User: The target is a GIY-YIG domain-containing protein.

Target sequence: MTANTVTSDENSAFGGWLKSEMLKKGVTIGNLSEKTGITYTGIRNIVVGNTVSPRPETRKNLADALQETVPAAVEATIESEAASLPGMTWVDFTPSDLETVPQSGGVYVFYDITDRPVYVGKSNNNVRSRVKDHQTRFWFKEPLVVRGAFLAISDPDLCVKVETILIKFLGKHALLNVKGVTRDLED

Starting minibinder: SEDEEVEEIFEQLMDVYRRARRKEGGIRGKRRAEMAAMSLLLFLVAKYGISDRVIDRLLRRLKRAFAQ

Backbone model:
């Protein structure tokens, strides 16, 4: 189970689940190929993660051949993996080191030394420029601003909406945004 | 309704992220779980165009899940 769990985390969600079930039941790629009519290479590509999002029919055929139903959690992860949303992956950066700050549009969060979120900001085109502007602020220093996280967003309307959502989520715990002084004066 | 479908998807994915969080304890594990849960909400907002009322309801659920 532990080895199968690690494999599942490193491959696609479906591919990892499929490999785990094959190991549990002693079923080979060849066995599945004969039962499903899917080519050996096609199944191997799914198992190793080369085919990240197999079609729903293909997933069902493979699961049926194993006499299994794909768990709802795996199906949900497959949908998340298949979604091509710009900026869904958070990128860490060091606010005091501009070389680490991405040069694209999106939303960013600053964290203090205890990893509590303290500030939310956005830029439609270049977050590095916005972070550079913050460097002159009295609050922009350790221990209040230690780490940053960035989510790339190319759509300006989505960027504004995402910033609003983050402020609503973090605002009661984000000291600098809740006070309103630093954020309102900058905008 | 679409709002009810989105809320059900959110609950299923929250269960997945909560289980994944248990594998990484401590302060950094909590930060990663918060980022993952926020990524889930943002994914649903981008994909389904959910109403502000549903967003606020899901935010309250997120805040409760991560309150200490």
């Amino acid at each position: 189970m532990t080895a199968n769990t690690v494999t599942s985390d490193e491959n696609s969600a479906f591919g990892g689940w499929l490999k785990s079930e094959m190991l549990k039941k002693g079923v080979t790629i060849g066995n599945l190929s004969e039962k499903t009519g899917i080519t050996y290479t096609g199944i191997r590509n799914i198992v190793v993660g080369n085919t990240v999002s197999p079609r729903p029919e293909t997933r069902k055929n493979l699961a049926d051949a194993l006499q299994e139903t794909v768990p709802a959690a795996v199906e949900a992860t497959i949908e998340s993996e298949a979604a091509s949303l710009p900026g869904m992956t958070w990128v860490d950066f060091t606010p005091s080191d501009l070389e680490t700050v991405p040069q694209s549009g999106g939303v960013y969060v600053f964290y203090d030394i205890t990893d509590r979120p303290v500030y939310v900001g956005k830029s439609n085109n270049n977050v590095r420029s916005r972070v550079k502007d913050h460097q002159t602020r009295f609050w922009f220093k350790e221990p209040l601003v230690v780490r940053g996280a960035f989510l790339a967003i190319s759509d300006p309307d989505l960027c504004v909406k995402v910033e609003t959502i983050l402020i609503k989520f973090l605002g009661k715990h984000a000291l600098l945004n809740v006070k309103g002084v630093t954020r309102d004066l900058e905008d | 309704s679409e709002d009810e479908e989105v809320e059900e998807i959110f609950e299923q994915l929250m269960d997945v992220y909560r289980r994944a969080r248990r594998k990484e304890g401590g302060i950094r594990g909590k930060r990663r779980a918060e980022m993952a849960a926020m990524s889930l909400l943002l994914f649903l907002v981008a994909k389904y165009g959910i109403s502000d009322r549903v967003i606020d309801r899901l935010l309250r659920r997120l805040k409760r899940a991560f309150a200490q």

Expert: All structures and effects described here are model predictions, untested by experiment.

User: What does arginine in place of Glu11, in the binder's first helix, do?

Expert: Glu11 has no assignable contacts, because the starting binder cannot be placed reliably. Predicted binding is far stronger with arginine, and this mutant becomes the template for further replacements. The binder now has a defined pose, but Arg11 only grazes target Trp17, too little to explain the gain.

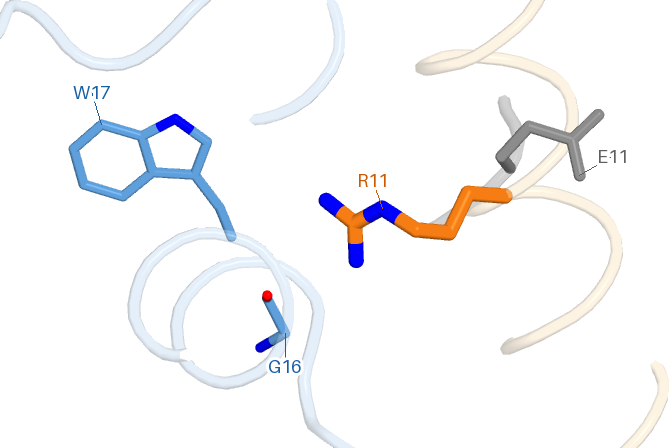
Arginine (orange) in place of binder Glu11 (gray, overlaid on the new pose), with target Gly16 and Trp17 in blue. These views use one predicted model apiece and draw its polar contacts as dashes; a bond that most other predictions lack is treated as absent in the text.

User: And histidine in place of Arg19, in the same helix?

Expert: Arg19 lies against target Glu10 and forms a salt bridge with Glu81. Histidine is expected to hurt, so the template stays. It merely brushes target Asp9, and contacts with target Ala13, Asp115 and Phe169 are lost elsewhere. A shorter, mostly neutral side chain probably cannot replace the charge pair.

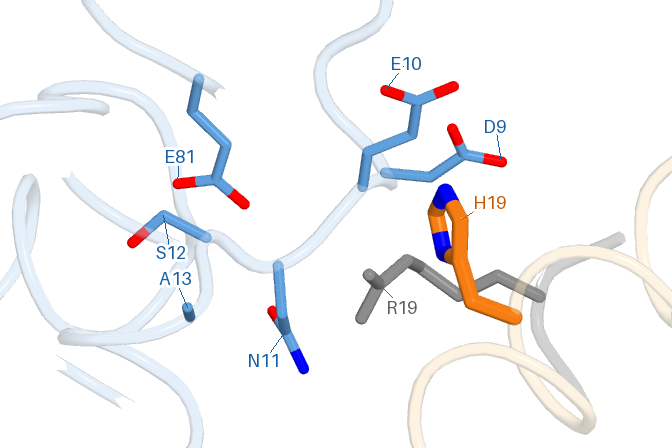
Histidine in place of binder Arg19, with target Asp9, Glu10 and Glu81.

User: What about tryptophan in place of Met38, in the second helix?

Expert: Met38 rests on target Phe169. Predicted binding is essentially unchanged, and methionine is kept. Tryptophan also reaches target Ile165 and Leu166, but binder Arg31 changes partners and other contacts disappear, perhaps offsetting the added hydrophobic contact.

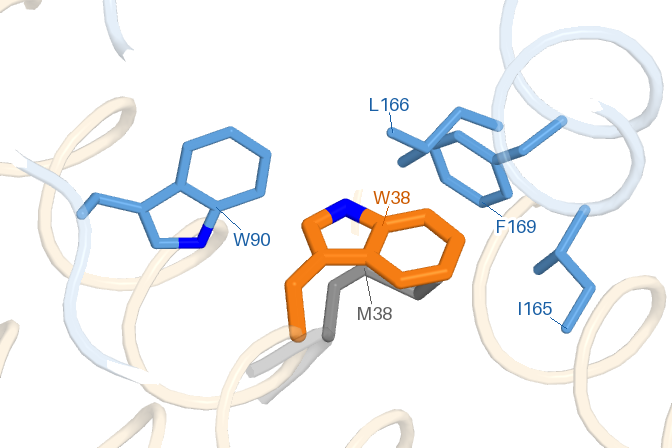
Tryptophan in place of binder Met38, with target Ile165, Leu166 and Phe169.

User: How about leucine in place of Arg19, together with aspartate in place of Lys47?

Expert: Arg19 pairs with target Glu81, while Lys47, in the binder's second helix, has no lasting target contact. This mutant is less likely to bind, by the model, and is set aside. The binder shifts, Leu19 skims target Ser53, and Asp47 finds no steady partner. Losing the salt bridge may again matter, though the replacements cannot be separated.

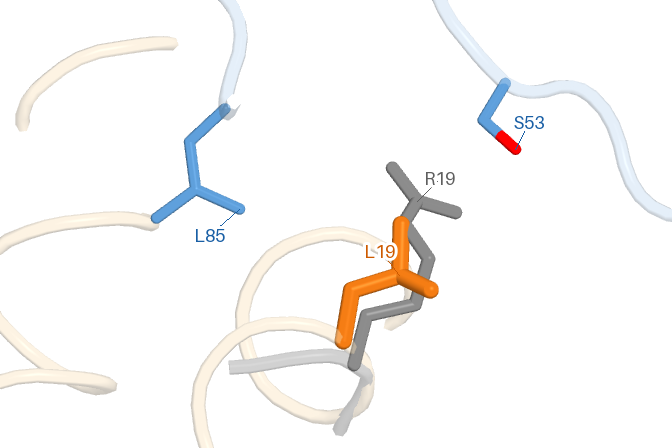
Leucine in place of binder Arg19 (overlaid on the new pose), with target Ser53 and Leu85.

User: What happens with phenylalanine in place of Ser39, in the second helix?

Expert: Ser39 hydrogen-bonds to target Trp90. The predicted loss is large, so serine stays. No reliable pose remains, plausibly because the ring cannot make that bond and needs much more room.

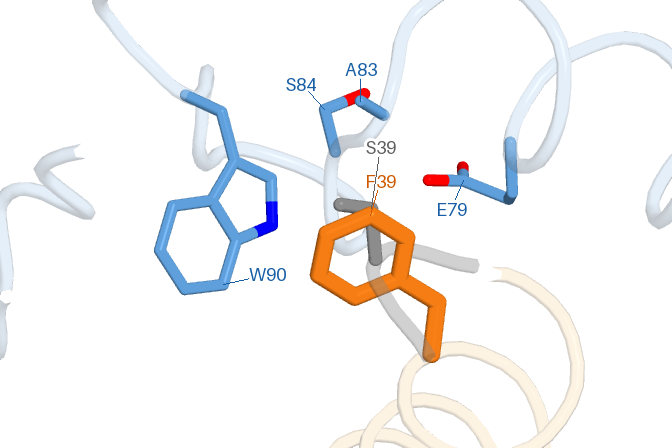
Phenylalanine in place of binder Ser39, with target Ala83, Ser84 and Trp90.

User: And tryptophan in place of Val45, further along that helix?

Expert: Val45 sits against target Lys161 and Ile165. The mutant is expected to be a weaker binder and is dropped. Tryptophan touches the same residues, while binder Arg28 and Arg31 switch partners and binder Glu34 leaves target Phe169. The bulk seems to disturb the interface without extending it locally.

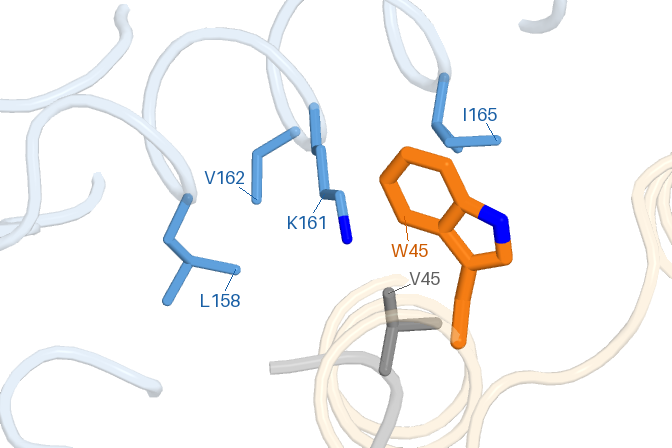
Tryptophan in place of binder Val45, with target Lys161 and Ile165.

User: What of phenylalanine in place of Met35, plus glutamate in place of Asp52?

Expert: Met35, in the binder's second helix, leans on target Trp90, and Asp52, in the third, forms a salt bridge with target Lys161. Predicted binding is much weaker, so neither replacement is kept. The binder can no longer be placed with confidence. A rigid ring may fit poorly, or the longer acid may misalign the bridge.

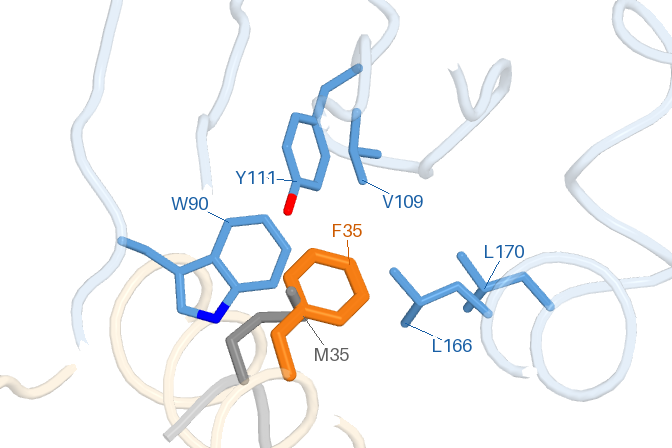
Phenylalanine in place of binder Met35, with target Trp90 and Tyr111.

User: How does valine in place of Phe43, in the second helix, fare?

Expert: Phe43 contacts target Ala76, Leu85 and Met88. Predicted binding stays about level, and the template stands. Valine still touches target Leu85 and Met88, suggesting that the aromatic ring is dispensable.

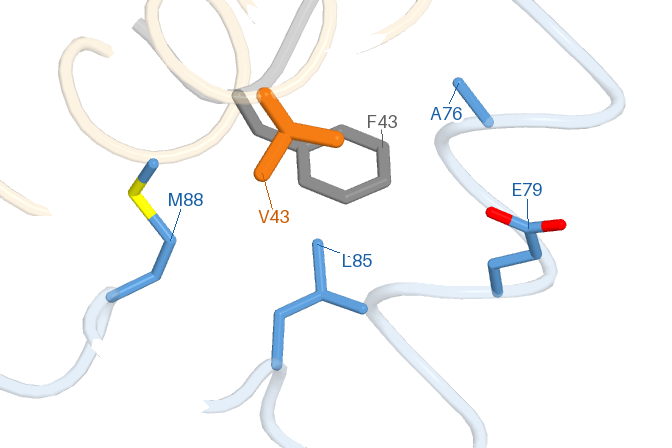
Valine in place of binder Phe43, with target Ala76, Leu85 and Met88.

User: What about phenylalanine in place of Arg19, with glutamine in place of Lys63?

Expert: Arg19 bridges to target Glu81. Lys63, in the binder's third helix, hydrogen-bonds to the backbone of target Lys168 and touches Phe169. The pair is expected to hurt badly and is discarded. There is no dependable pose to interpret. The loss fits the other Arg19 mutants, although glutamine may contribute.

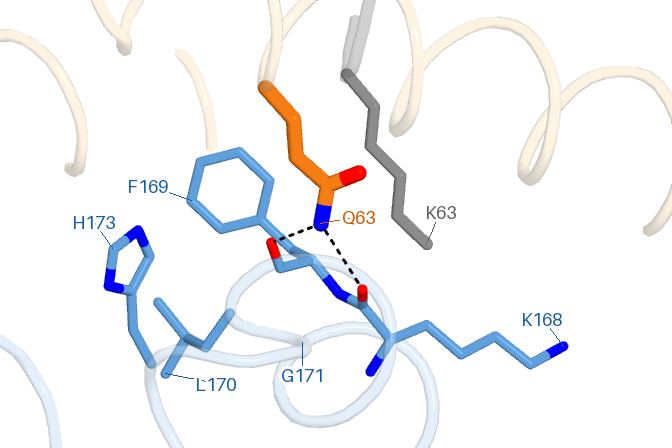
Glutamine in place of binder Lys63, with target Lys168 and Phe169.

User: And glutamate in place of Phe43, with asparagine in place of Lys63?

Expert: Phe43 meets target Ala76, Leu85 and Met88, while binder Lys63 meets target Lys168 and Phe169. The result is a large predicted gain, making this the new template. Glu43 lies against target Gly87 and Asn63 against target Lys172, and binder Arg31 gains hydrogen bonding to target Thr114. A polar side chain may suit the loop backbone around Gly87, but neither replacement can take sole credit.

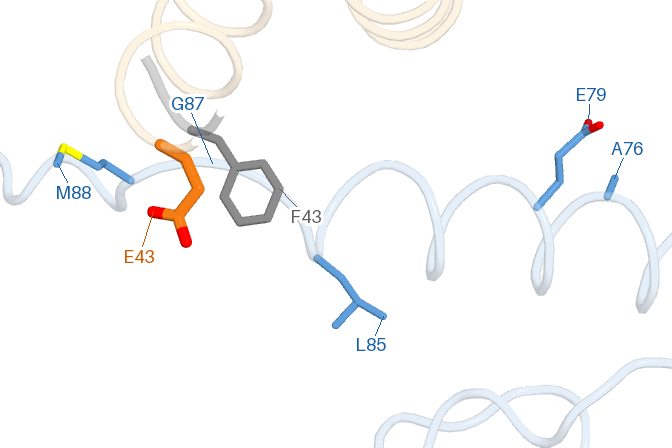
Glutamate in place of binder Phe43, with target Leu85, Gly87 and Met88.

User: On this template, what does tryptophan in place of Met38 do?

Expert: Met38 still rests on target Phe169. This time the mutant is far less likely to bind, by the model, so methionine remains. Tryptophan touches target Leu166 and Phe169, but the binder moves and its Arg31 loses the bonding to target Thr114. Bulk tolerated earlier apparently fits this arrangement poorly.

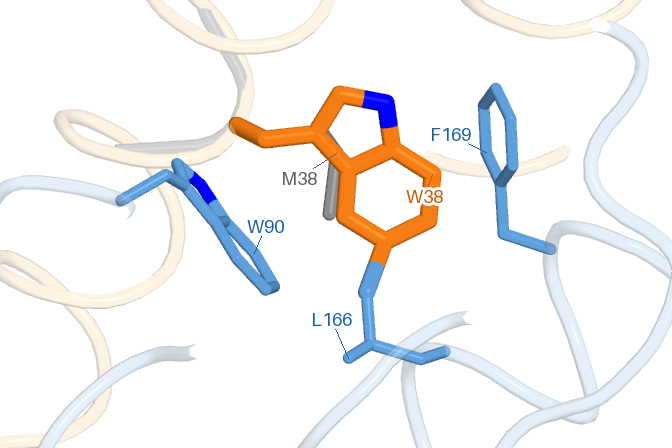
Tryptophan in place of binder Met38 (overlaid on the new pose), with target Leu166 and Phe169.

User: What about methionine in place of Glu43?

Expert: Glu43 adjoins target Gly87. Predicted binding is weaker, and glutamate is retained. The pose changes, leaving methionine only glancing contact with target Met88. This suggests that glutamate itself contributes, suiting this loop better than a hydrophobic side chain does.

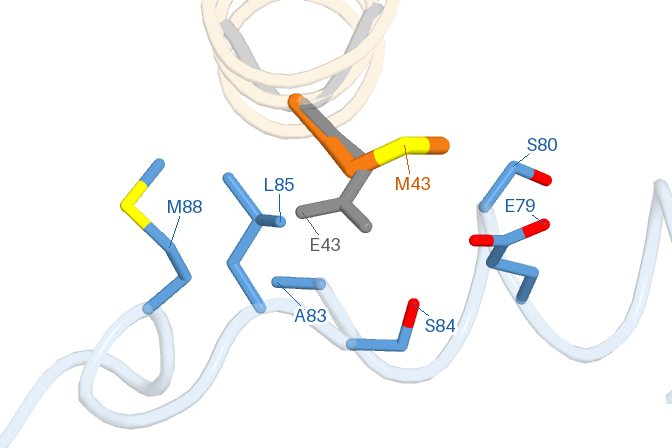
Methionine in place of binder Glu43 (overlaid on the new pose), with target Leu85 and Met88.

User: How about valine in place of Leu42, along with glutamate in place of Asp52?

Expert: Leu42, in the binder's second helix, nestles among target Met88, Val162, Ile165 and Leu166, and binder Asp52 pairs with target Lys161. A large predicted loss leaves the template unchanged. In an altered pose, valine gains target Leu151 but loses Ile165 and Leu166, while Glu52 pairs with target Lys168 instead. Valine may underfill the pocket, though the redirected bridge could also be responsible.

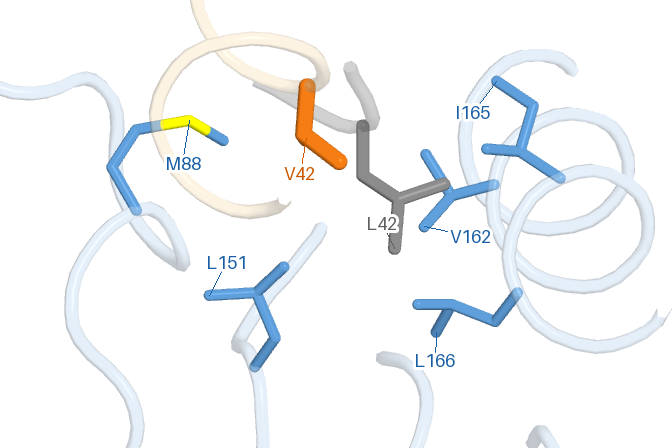
Valine in place of binder Leu42, with target Met88, Leu151, Val162, Ile165 and Leu166.

User: And phenylalanine in place of Met35 on its own?

Expert: Met35 lies against target Trp90. The mutant is expected to be a much weaker binder and is not adopted. The ring touches target Trp90 and Tyr111, and the binder shifts, adding hydrophobic contacts elsewhere. Those contacts do not explain the loss; methionine's flexibility may allow a better fit.

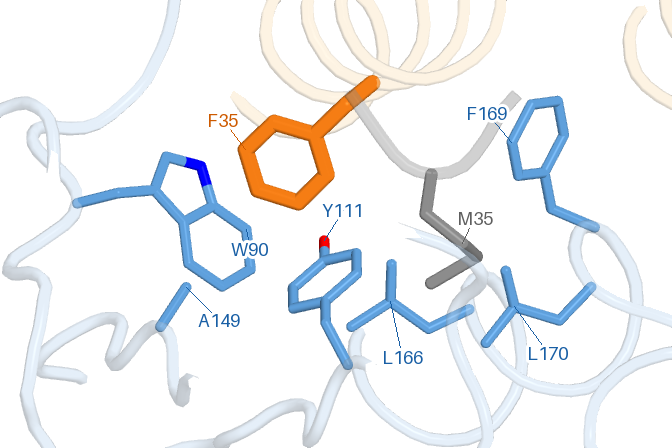
Phenylalanine in place of binder Met35, with target Trp90, Tyr111 and Leu166.

User: What does tyrosine in place of Arg31, in the second helix, do?

Expert: Arg31 hydrogen-bonds to the side chain and backbone of target Thr114 and lies against the positively charged Arg116. Tyrosine is expected to help, and it joins the template. It rests on target Thr114, Asp115 and Arg116. The binder repositions, bringing its Arg19 to target Ser84 and Leu85, and its Arg32 to target Asp115. Relief of charge repulsion probably outweighs the lost hydrogen bonding.

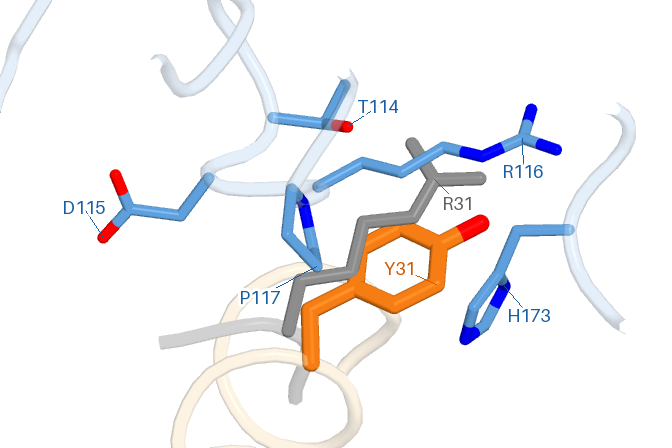
Tyrosine in place of binder Arg31, with target Thr114, Asp115 and Arg116.

User: Which design is best overall?

Expert: The one carrying Arg11, Tyr31, Glu43 and Asn63, whose predicted binding is far stronger than the starting binder's.

Final sequence: SEDEEVEEIFRQLMDVYRRARRKEGGIRGKYRAEMAAMSLLLELVAKYGISDRVIDRLLRRLNRAFAQ

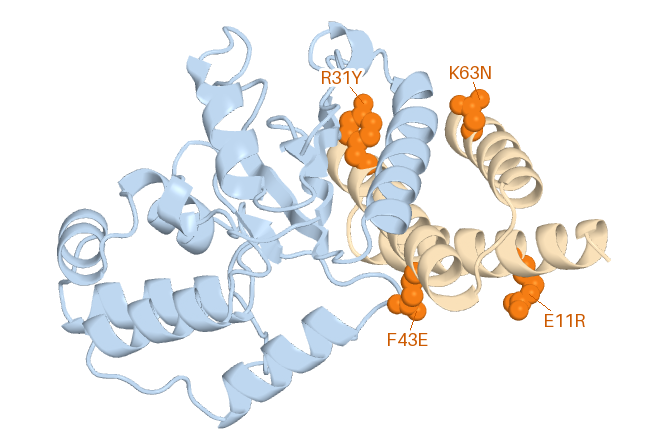
The final complex, with the target pale blue, the binder pale orange and the replaced side chains as orange spheres.

User: What does this target want from a binder?

Expert: The predictions favor a hydrophobic center of well-matched sizes. Binder Leu42 fills the space between target Met88 and the helix bearing Ile165 and Phe169, a helix also covered by binder Met38, Val45, Ile55, Leu59 and Phe66. Beside target Trp90, the favored binder residues are flexible Met35 and small, hydrogen-bonding Ser39.

Around that center, they favor arginine at binder position 19 and glutamate at 43, which in the final design hydrogen-bond to the backbone of target Ser84 and Gly87 respectively, and a neutral aromatic at 31. Binder Arg28 and Arg32 pair with target Asp115, and binder Asp52 and Asp56 with target Lys161 and Lys168, though no mutant isolates these bridges. Binder Arg11 is favored for unclear reasons, and Asn63 is assessed only alongside Glu43.

The predictions argue against bulky rings at binder positions 35, 38, 39 and 45, removing Arg19, shortening Leu42 while lengthening Asp52, and putting a positive charge next to target Arg116.